Scientist: The target is a radical SAM-linked protein from Oscillospiraceae, possibly a single domain of it: MIDIRIFYKKRGRIKYISHLDMNRLMQRALKRSGLPVWYTQGFNPHMYLTFALPLSLGFESDYEIMDIRLTEELPMEEVVARLDAQMPPGLTVFKAAPPEMDVKEITDCIYEITAEVPGGAKKAKEQLEALMAEPALMVEKKTKRGVATVDLRPNVELLRCAPQGEDILALRLRCTSGSTLNINPTLPINLFCARYGYEPEGVSYLRVQVLAGGREFC

The starting minibinder is: QTIKEIVDEALEYDKGSLQYYTNEIFEDNNEDKKEDAFEFLKEFYGIDDEDDAFEFLEFAKEKLEKQ

Co-folded model of the target and the binder:
């Protein structure tokens, strides 16, 4: 049995399909690819396919990871070519390799984000920089067990922020991610929008990197 | 098989999906994700009863927190 880590991009309207439908889609693509996929051993056998860090609904990504298991060894370029040929518009398989890191080693994700801020991009830049310079960023979120408080200060870092013309603020944000703590970038961005009166619906999210201790997860 | 044994199997083979669903349901309180999670458990693990499916997710959440 051979473990294979698959790397893919998710762009365009496909960003709106549910995680369940994404899982179904990938299992059908694996079947159509003819790859010799290993099936789980249990009451309901299914193709072994696991996502390392599932993407939030409505987000795009240049660096998604799913692990599959094959019953026989194949060249990685053949795995990529056969699986990519089965992808719908918006999904692109660009790499396959044996896993080098455990999923538990994931520490951070990097996002590129654009916010619609009509006529106010320079001011919005100053506002976001001031927000991200505050010594604590306490947010409350409603959980099933009640209200939880999260300090975003140690868990988010503004890496870059620049106007794109007068109407768009572009930024690059690091968020703590992993199996024990996963900070959705909507938390700091919704705080920014609420404090300064911007529309959260005008924000677009692109995951560009998944990191493990400062290295690209692979 | 018990629900607990099936949870252990699912954490071995579908940890990413369980992490996603438990976070959406318990941490972010997204009720609409319960239907997706129940359908996932029905389709991939044969759990037809919604009370059993919710108990499954509670056990999965507990185990994920202990890692």
């Amino acid at each position: 049995m051979i473990d294979i880590r698959i790397f893919y991009k998710k762009r365009g309207r496909i960003k709106y399909i549910s995680h369940l439908d994404m899982n179904r889609l990938m299992q059908r693509a694996l079947k159509r690819s003819g790859l010799p996929v290993w099936y789980t051993q249990g009451f309901n056998p299914h193709m072994y396919l696991t996502f390392a860090l599932p993407l939030s609904l409505g987000f795009e990504s240049d660096y998604e990871i799913m692990d599959i298991r094959l019953t026989e060894e194949l060249p990685m370029e053949e795995v990529v070519a056969r699986l990519d040929a089965q992808m719908p518009p918006g999904l692109t398989v660009f790499k396959a390799a044996p896993p080098e890191m455990d999923v538990k080693e994931i520490t951070d994700c990097i996002y590129e984000i654009t916010a619609e801020v009509p006529g106010g991009a320079k001011k919005a830049k100053e506002q976001l920089e001031a927000l991200m310079a505050e010594p604590a960023l306490m947010v409350e979120k409603k959980t099933k067990r009640g209200v939880a408080t999260v300090d975003l200060r140690p868990n988010v870092e503004l890496l870059r922020c620049a106007p794109q013309g007068e109407d768009i603020l572009a930024l690059r944000l690091r968020c703590t991610s992993g199996s024990t703590l996963n900070i959705n970038p909507t938390l700091p961005i919704n705080l920014f929008c609420a404090r300064y009166g911007y529309e959260p619906e005008g924000v677009s999210y692109l995951r560009v990197q998944v990191l493990a201790g400062g290295r690209e997860f692979c | 098989q018990t629900i607990k044994e099936i949870v252990d199997e699912a954490l071995e083979y579908d940890k990413g999906s369980l992490q996603y669903y438990t976070n959406e349901i318990f941490e972010d309180n997204n009720e609409d994700k319960k239907e997706d999670a129940f359908e996932f458990l029905k389709e991939f693990y044969g759990i037809d009863d919604e009370d059993d499916a919710f108990e499954f997710l509670e056990f999965a959440k507990e185990k994920l927190e202990k890692q």

How does it sit?

Colleague: Binder helix 1 lies against the target's W38–Y48 stretch. Helix 2 covers target H19 and P54 and reaches K141 and K144. Helix 3 packs against target L20 and H46 and pairs its glutamates with R24, while helix 4 touches K144. All structures and outcomes here are computed, not measured, and may be mistaken.

Scientist: With that design as the template, do Y20F and D28S weaken the interaction?

Colleague: Yes, the predicted interaction is much weaker. Binder F20 still packs against target H19 and P54, but S28 loses the salt bridge to target K141, and nearby bonds to K144 disappear. The lost charge is a plausible cause, though this trial doesn't separate the edits.

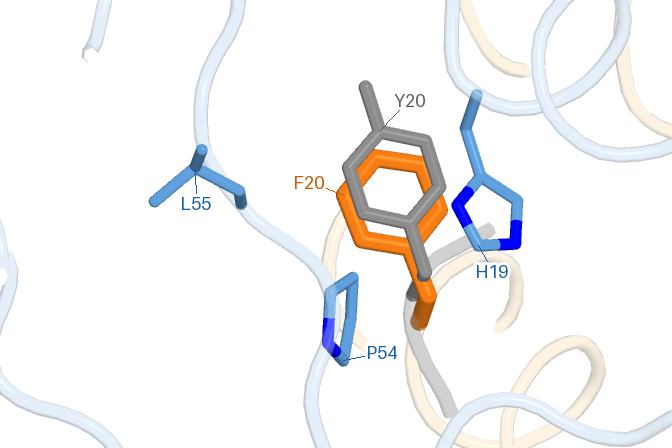
Y20F beside target H19, P54 and L55, with the old side chain gray, the new one orange and target residues blue. Each close-up shows one of several predicted models, with close polar atoms joined by dashes; the text follows the consensus of the predictions, so the two can differ.

Scientist: Tighter or looser after E9D and E43Q?

Colleague: Far looser, in the prediction. Binder D9 shifts from target G42 to F43, hydrogen-bonding to its backbone. Q43 keeps a hydrogen bond to target R24 but no salt bridge, so a neutral amide may be a poor substitute for the acid.

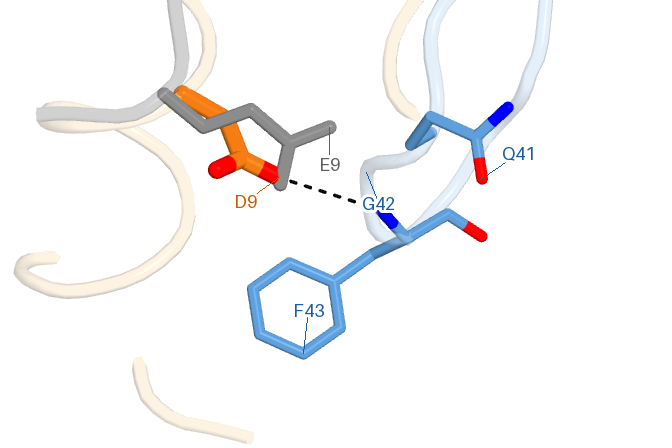
E9D with target Q41, G42 and F43.

Scientist: Is it true that Q1F with E43A binds more poorly than the template?

Colleague: Yes, it is expected to bind much more poorly. Binder F1 rests on target F43, as Q1 does. Alanine cannot pair with target R24, and binder E39 loses its bridge too, leaving that arginine without its acidic partners.

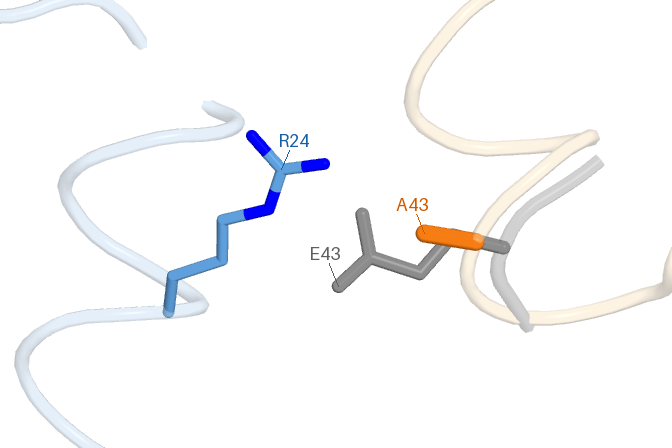
E43A with target R24.

Scientist: Does the variant with E27N and F44G bind more tightly?

Colleague: No, far less tightly, as modelled. Binder position 27 only grazes the target either way. Glycine removes the ring lying against target Q27 and H46, and the backbone bond to H46 goes too. It probably leaves a gap and loosens helix 3.

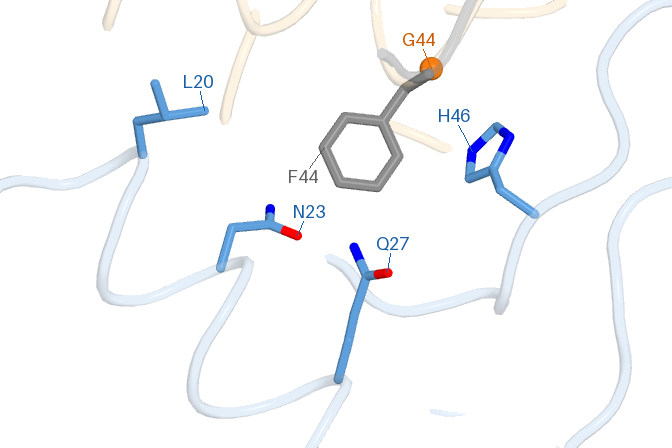
F44G with target L20, N23, Q27 and H46.

Scientist: Do D14Q and D28M weaken the interaction?

Colleague: Yes, severely, by prediction, and no reliable bound arrangement emerges. In the template, binder D14 hydrogen-bonds to target H46 and D28 pairs with target K141. Removing either acid could be responsible.

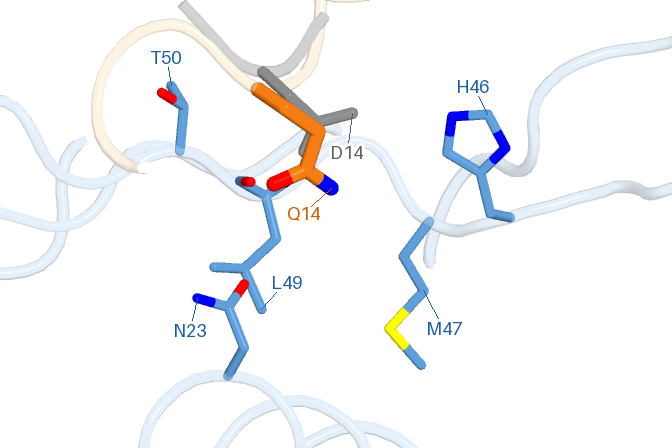
D14Q with target N23, H46, M47, L49 and T50.

Scientist: Tighter or looser with S17L, Y20D and F44P?

Colleague: Predicted to be far looser, with no trustworthy placement. Leucine cannot make binder S17's hydrogen bond to target H19, aspartate replaces the ring covering H19 and P54, and proline tends to disrupt helices. Any of these might suffice.

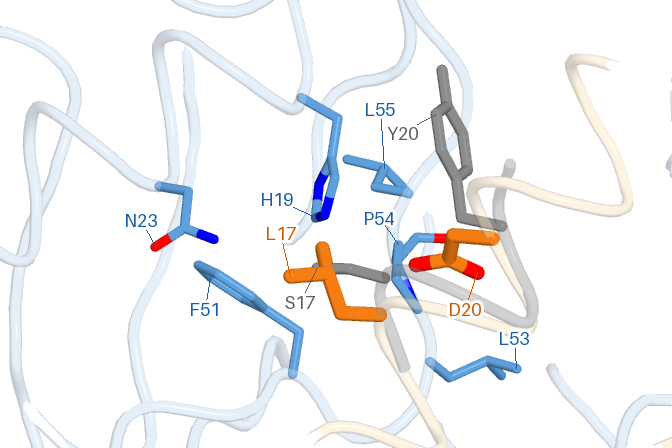
Y20D and S17L laid onto the earlier design's pose, near target H19, N23 and P54.

Scientist: Would Y20R with F26W bind more poorly than the template?

Colleague: Yes, the computed binding is much poorer. Binder R20 keeps the packing on target H19 and P54 and adds a bond to L55's backbone. W26 touches target T143 and K144, but the backbone bond to K144 and salt bridges to K141 and K144 vanish. Tryptophan's bulk may displace this end of helix 2.

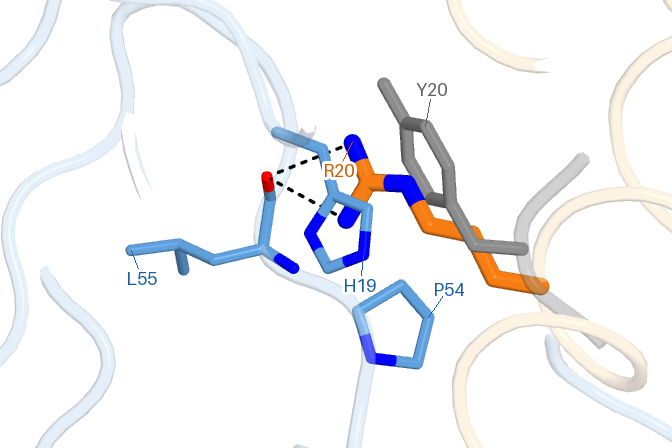
Y20R with target H19, P54 and L55.

Scientist: Do F26I and E43R give tighter binding?

Colleague: No, predicted binding is far weaker, and the complex is uncertain. Binder position 26 trades its ring beside target K144 for a branched chain, while R43 would face target R24 with a like charge. I suspect repulsion, but cannot isolate it.

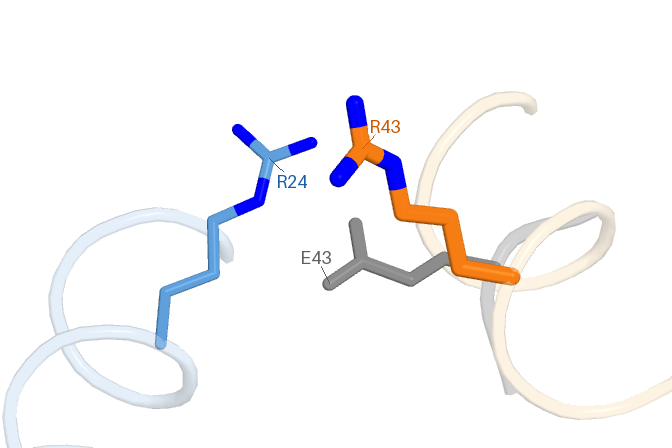
E43R laid onto the earlier design's pose, with target R24.

Scientist: Do F26W and E43Y weaken the interaction?

Colleague: Yes, greatly, in the model, which cannot place the binder convincingly. Tyrosine cannot form a salt bridge with target R24, and tryptophan may again crowd the approach to target K144.

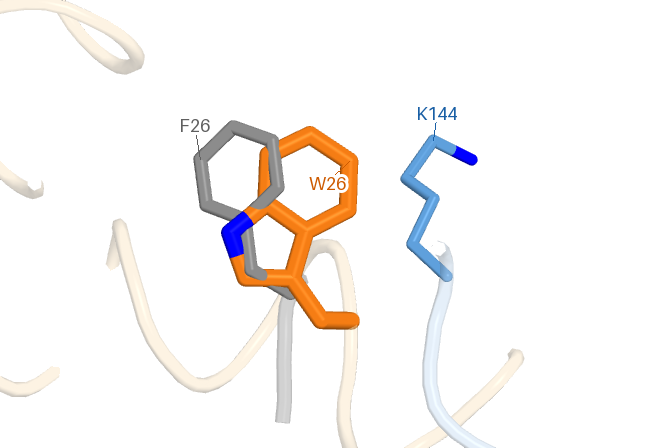
F26W laid onto the earlier design's pose, with target K144.

Scientist: Tighter or looser after G16A and F40W?

Colleague: Much looser is the prediction. Binder A16 gains packing against target F51 and L53, and W40 stays on target L20. However, binder Y13 leaves target W38, and E27 takes over from D28 at target K141. Added bulk may shift the fit, but the contacts don't clearly explain so large a drop.

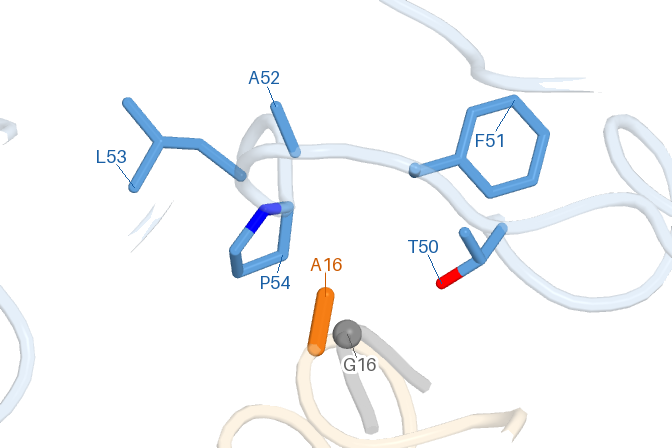
G16A with target T50 through P54.

Scientist: Is binding poorer with E27D and Y45N?

Colleague: No, predicted binding is comparable, so the template stays. Binder position 27 remains peripheral. N45 gives up packing on target H46 and makes a backbone bond to N44, while binder D14 switches from target H46 to T50. These exchanges may roughly cancel.

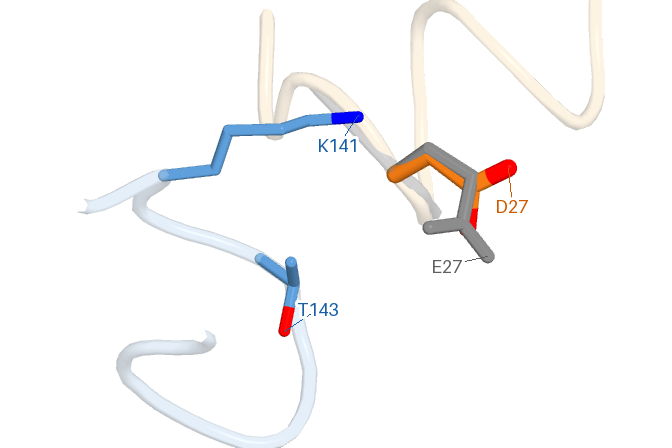
E27D with target K141 and T143.

Scientist: Does the variant with K15Y and F26I bind more tightly than the template?

Colleague: Yes, more tightly by prediction, and it becomes the template. Binder K15 sits near the like-charged target K104, whereas Y15 packs against V103 and K104, plausibly replacing repulsion with useful contact. I26 still touches target K144, and binder D36 gains bonds to target S18 and L20's backbone, although salt bridges from binder E31 and E39 are lost. Neither edit earns the credit alone, but I26 is evidently tolerable, which strengthens the suspicion of E43R earlier.

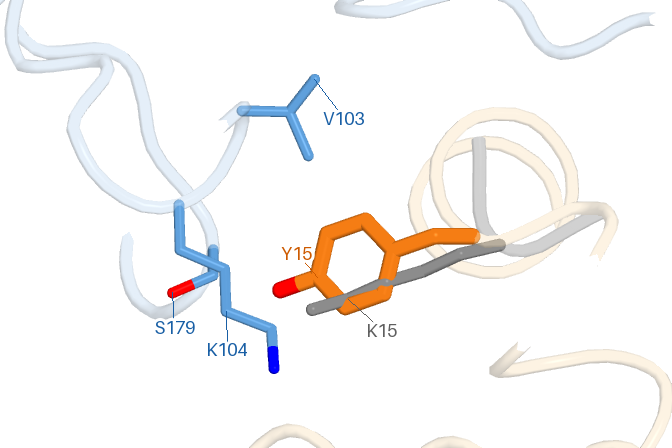
K15Y with target V103, K104 and S179.

Scientist: On this template, do E9Q, D14A and E58L weaken the interaction?

Colleague: Yes, the predicted loss is large, with no dependable docking. Binder E9 bonds to target F43's backbone and D14 to H46, while E58 only brushes target K144. Alanine cannot replace D14's side-chain bond, but losing negative charge against this basic surface may also matter.

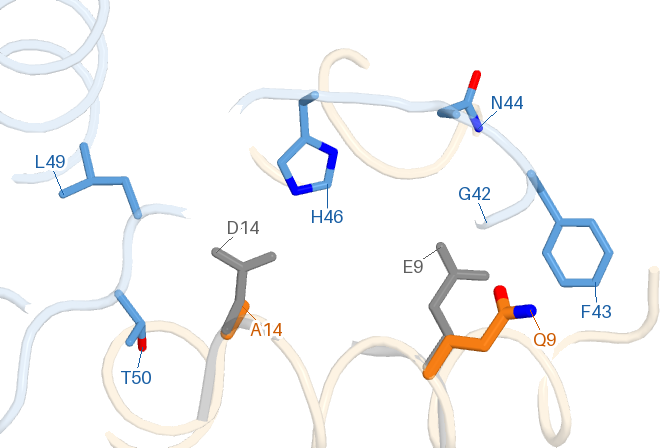
D14A and E9Q laid onto the earlier design's pose, near target F43, N44 and H46.

Scientist: Tighter or looser with G16R, I26Y and D36E?

Colleague: Looser, as computed. Binder R16 reaches target A52 and V103, but Y26 has no lasting contact to replace the packing on K144. E36 loses the bond to target S18, and binder D14 releases target H46. The losses apparently outweigh the gains.

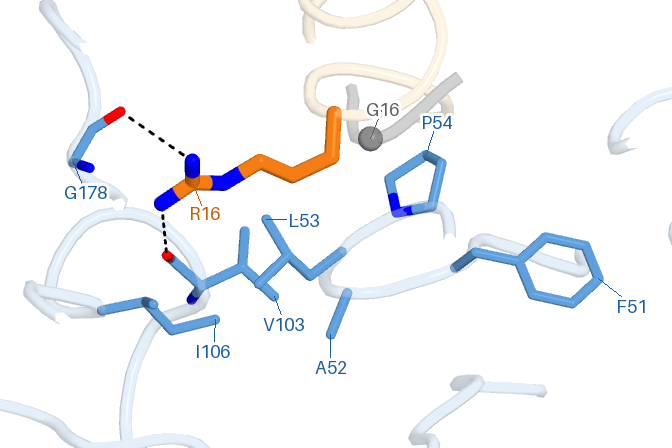
G16R with target A52, P54, V103 and G178.

Scientist: Is it true that Q19V, Y20F and E27D together bind more poorly?

Colleague: No, they are predicted to bind more strongly, and all carry forward into the template. Binder V19 loses the bond to target G178's backbone but stays against S179, which now hydrogen-bonds to binder Y15. F20 covers target H19 and P54, apparently needing no hydroxyl, and D27 stays peripheral. The credit is shared, but F20's presence here points toward D28S in the first trial.

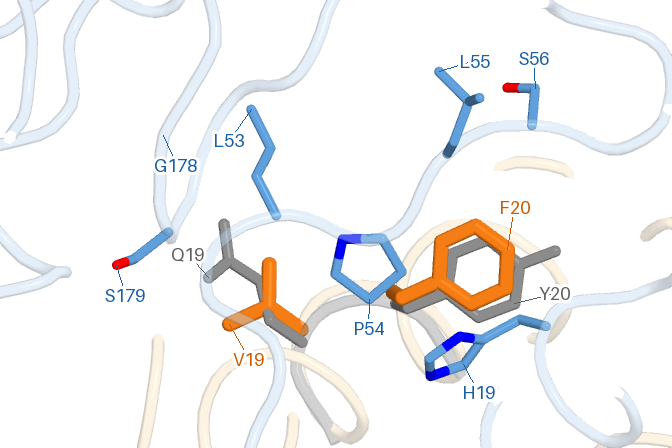
Y20F and Q19V with target H19, P54, G178 and S179.

Scientist: Do E5Q, E39Q and F44I make binding tighter?

Colleague: No, it is expected to be about as tight, and the template is unchanged. Binder Q5 still rests on target F43. Q39 keeps target L20 but loses the R24 salt bridge, and I44 keeps H46 but loses N23. That bridge seems dispensable, and an aliphatic side chain seems adequate at 44.

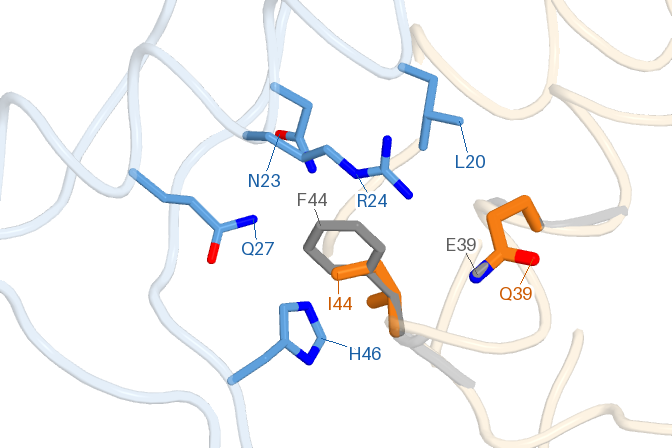
F44I and E39Q with target L20, N23, R24 and H46.

Scientist: Do I26Q and E43W weaken the interaction?

Colleague: Yes, modelled binding falls sharply, and the binder's position becomes unclear. Glutamine replaces the nonpolar chain lying against target K144 and R145, and tryptophan removes the acid facing target R24. Either could hurt.

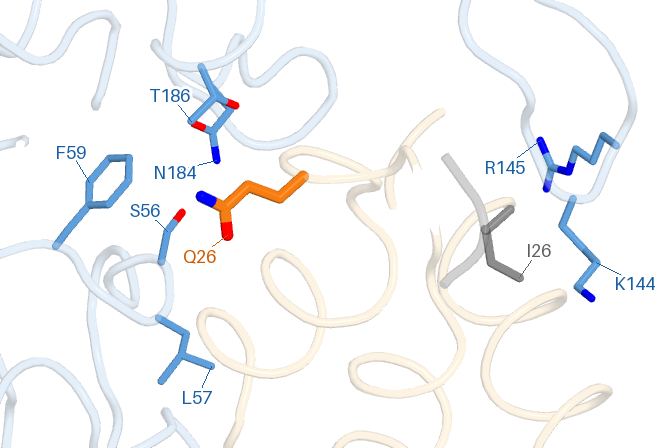
I26Q laid onto the earlier design's pose, near target L57, K144 and R145.

Scientist: Tighter or looser after E5M, E39Q and F54N?

Colleague: Looser, the prediction says. Binder M5 stays on target F43, though Q1 leaves it, and Q39 again loses the R24 bridge. N54 swaps packing against target K144 for a hydrogen bond. Since E39Q is tolerated in an earlier trial, I suspect F54N or E5M.

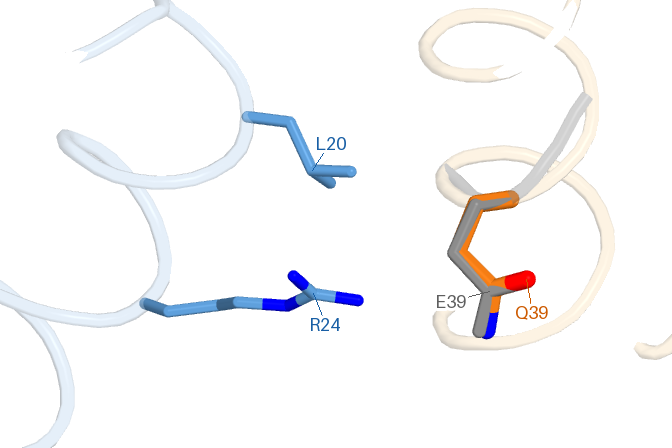
E39Q with target L20 and R24.

Scientist: Which design is best overall?

Colleague: The one carrying K15Y, Q19V, Y20F, F26I and E27D, predicted to bind far better than the start, with a confidently modelled interface: QTIKEIVDEALEYDYGSLVFYTNEIIDDNNEDKKEDAFEFLKEFYGIDDEDDAFEFLEFAKEKLEKQ

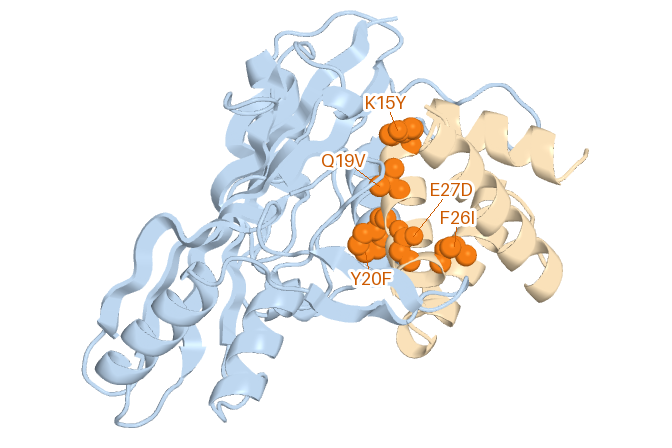
The final complex, with the target pale blue, the binder pale orange and side chains that differ from the start as orange spheres.

Scientist: What does this target want from a binder?

Colleague: The predictions favor acids facing its basic residues, with well-fitted packing between them, though combined edits make each assignment an inference. Keep binder E43 opposite target R24, D28 opposite K141 and D14 near H46, since every variant replacing one fares far worse. In the final design, binder E58 and E65 also pair with target R145, and D36 bonds to S18.

For packing, they favor an aromatic at binder position 20 over target H19 and P54, tyrosine at 15 against V103 and K104, and valine at 19 beside S179. Isoleucine at 26 and phenylalanine at 54 suit target K144, phenylalanine or isoleucine at 44 suits H46, and binder E9 and Y13 hold the W38–Y48 stretch. Binder positions 27, 39 and 45 look more forgiving.

Avoid positive charge facing target R24 or K104, glycine or proline at binder position 44, and tryptophan or tyrosine at 26. Be wary of enlarging binder G16, where extra contacts come with weaker predicted binding.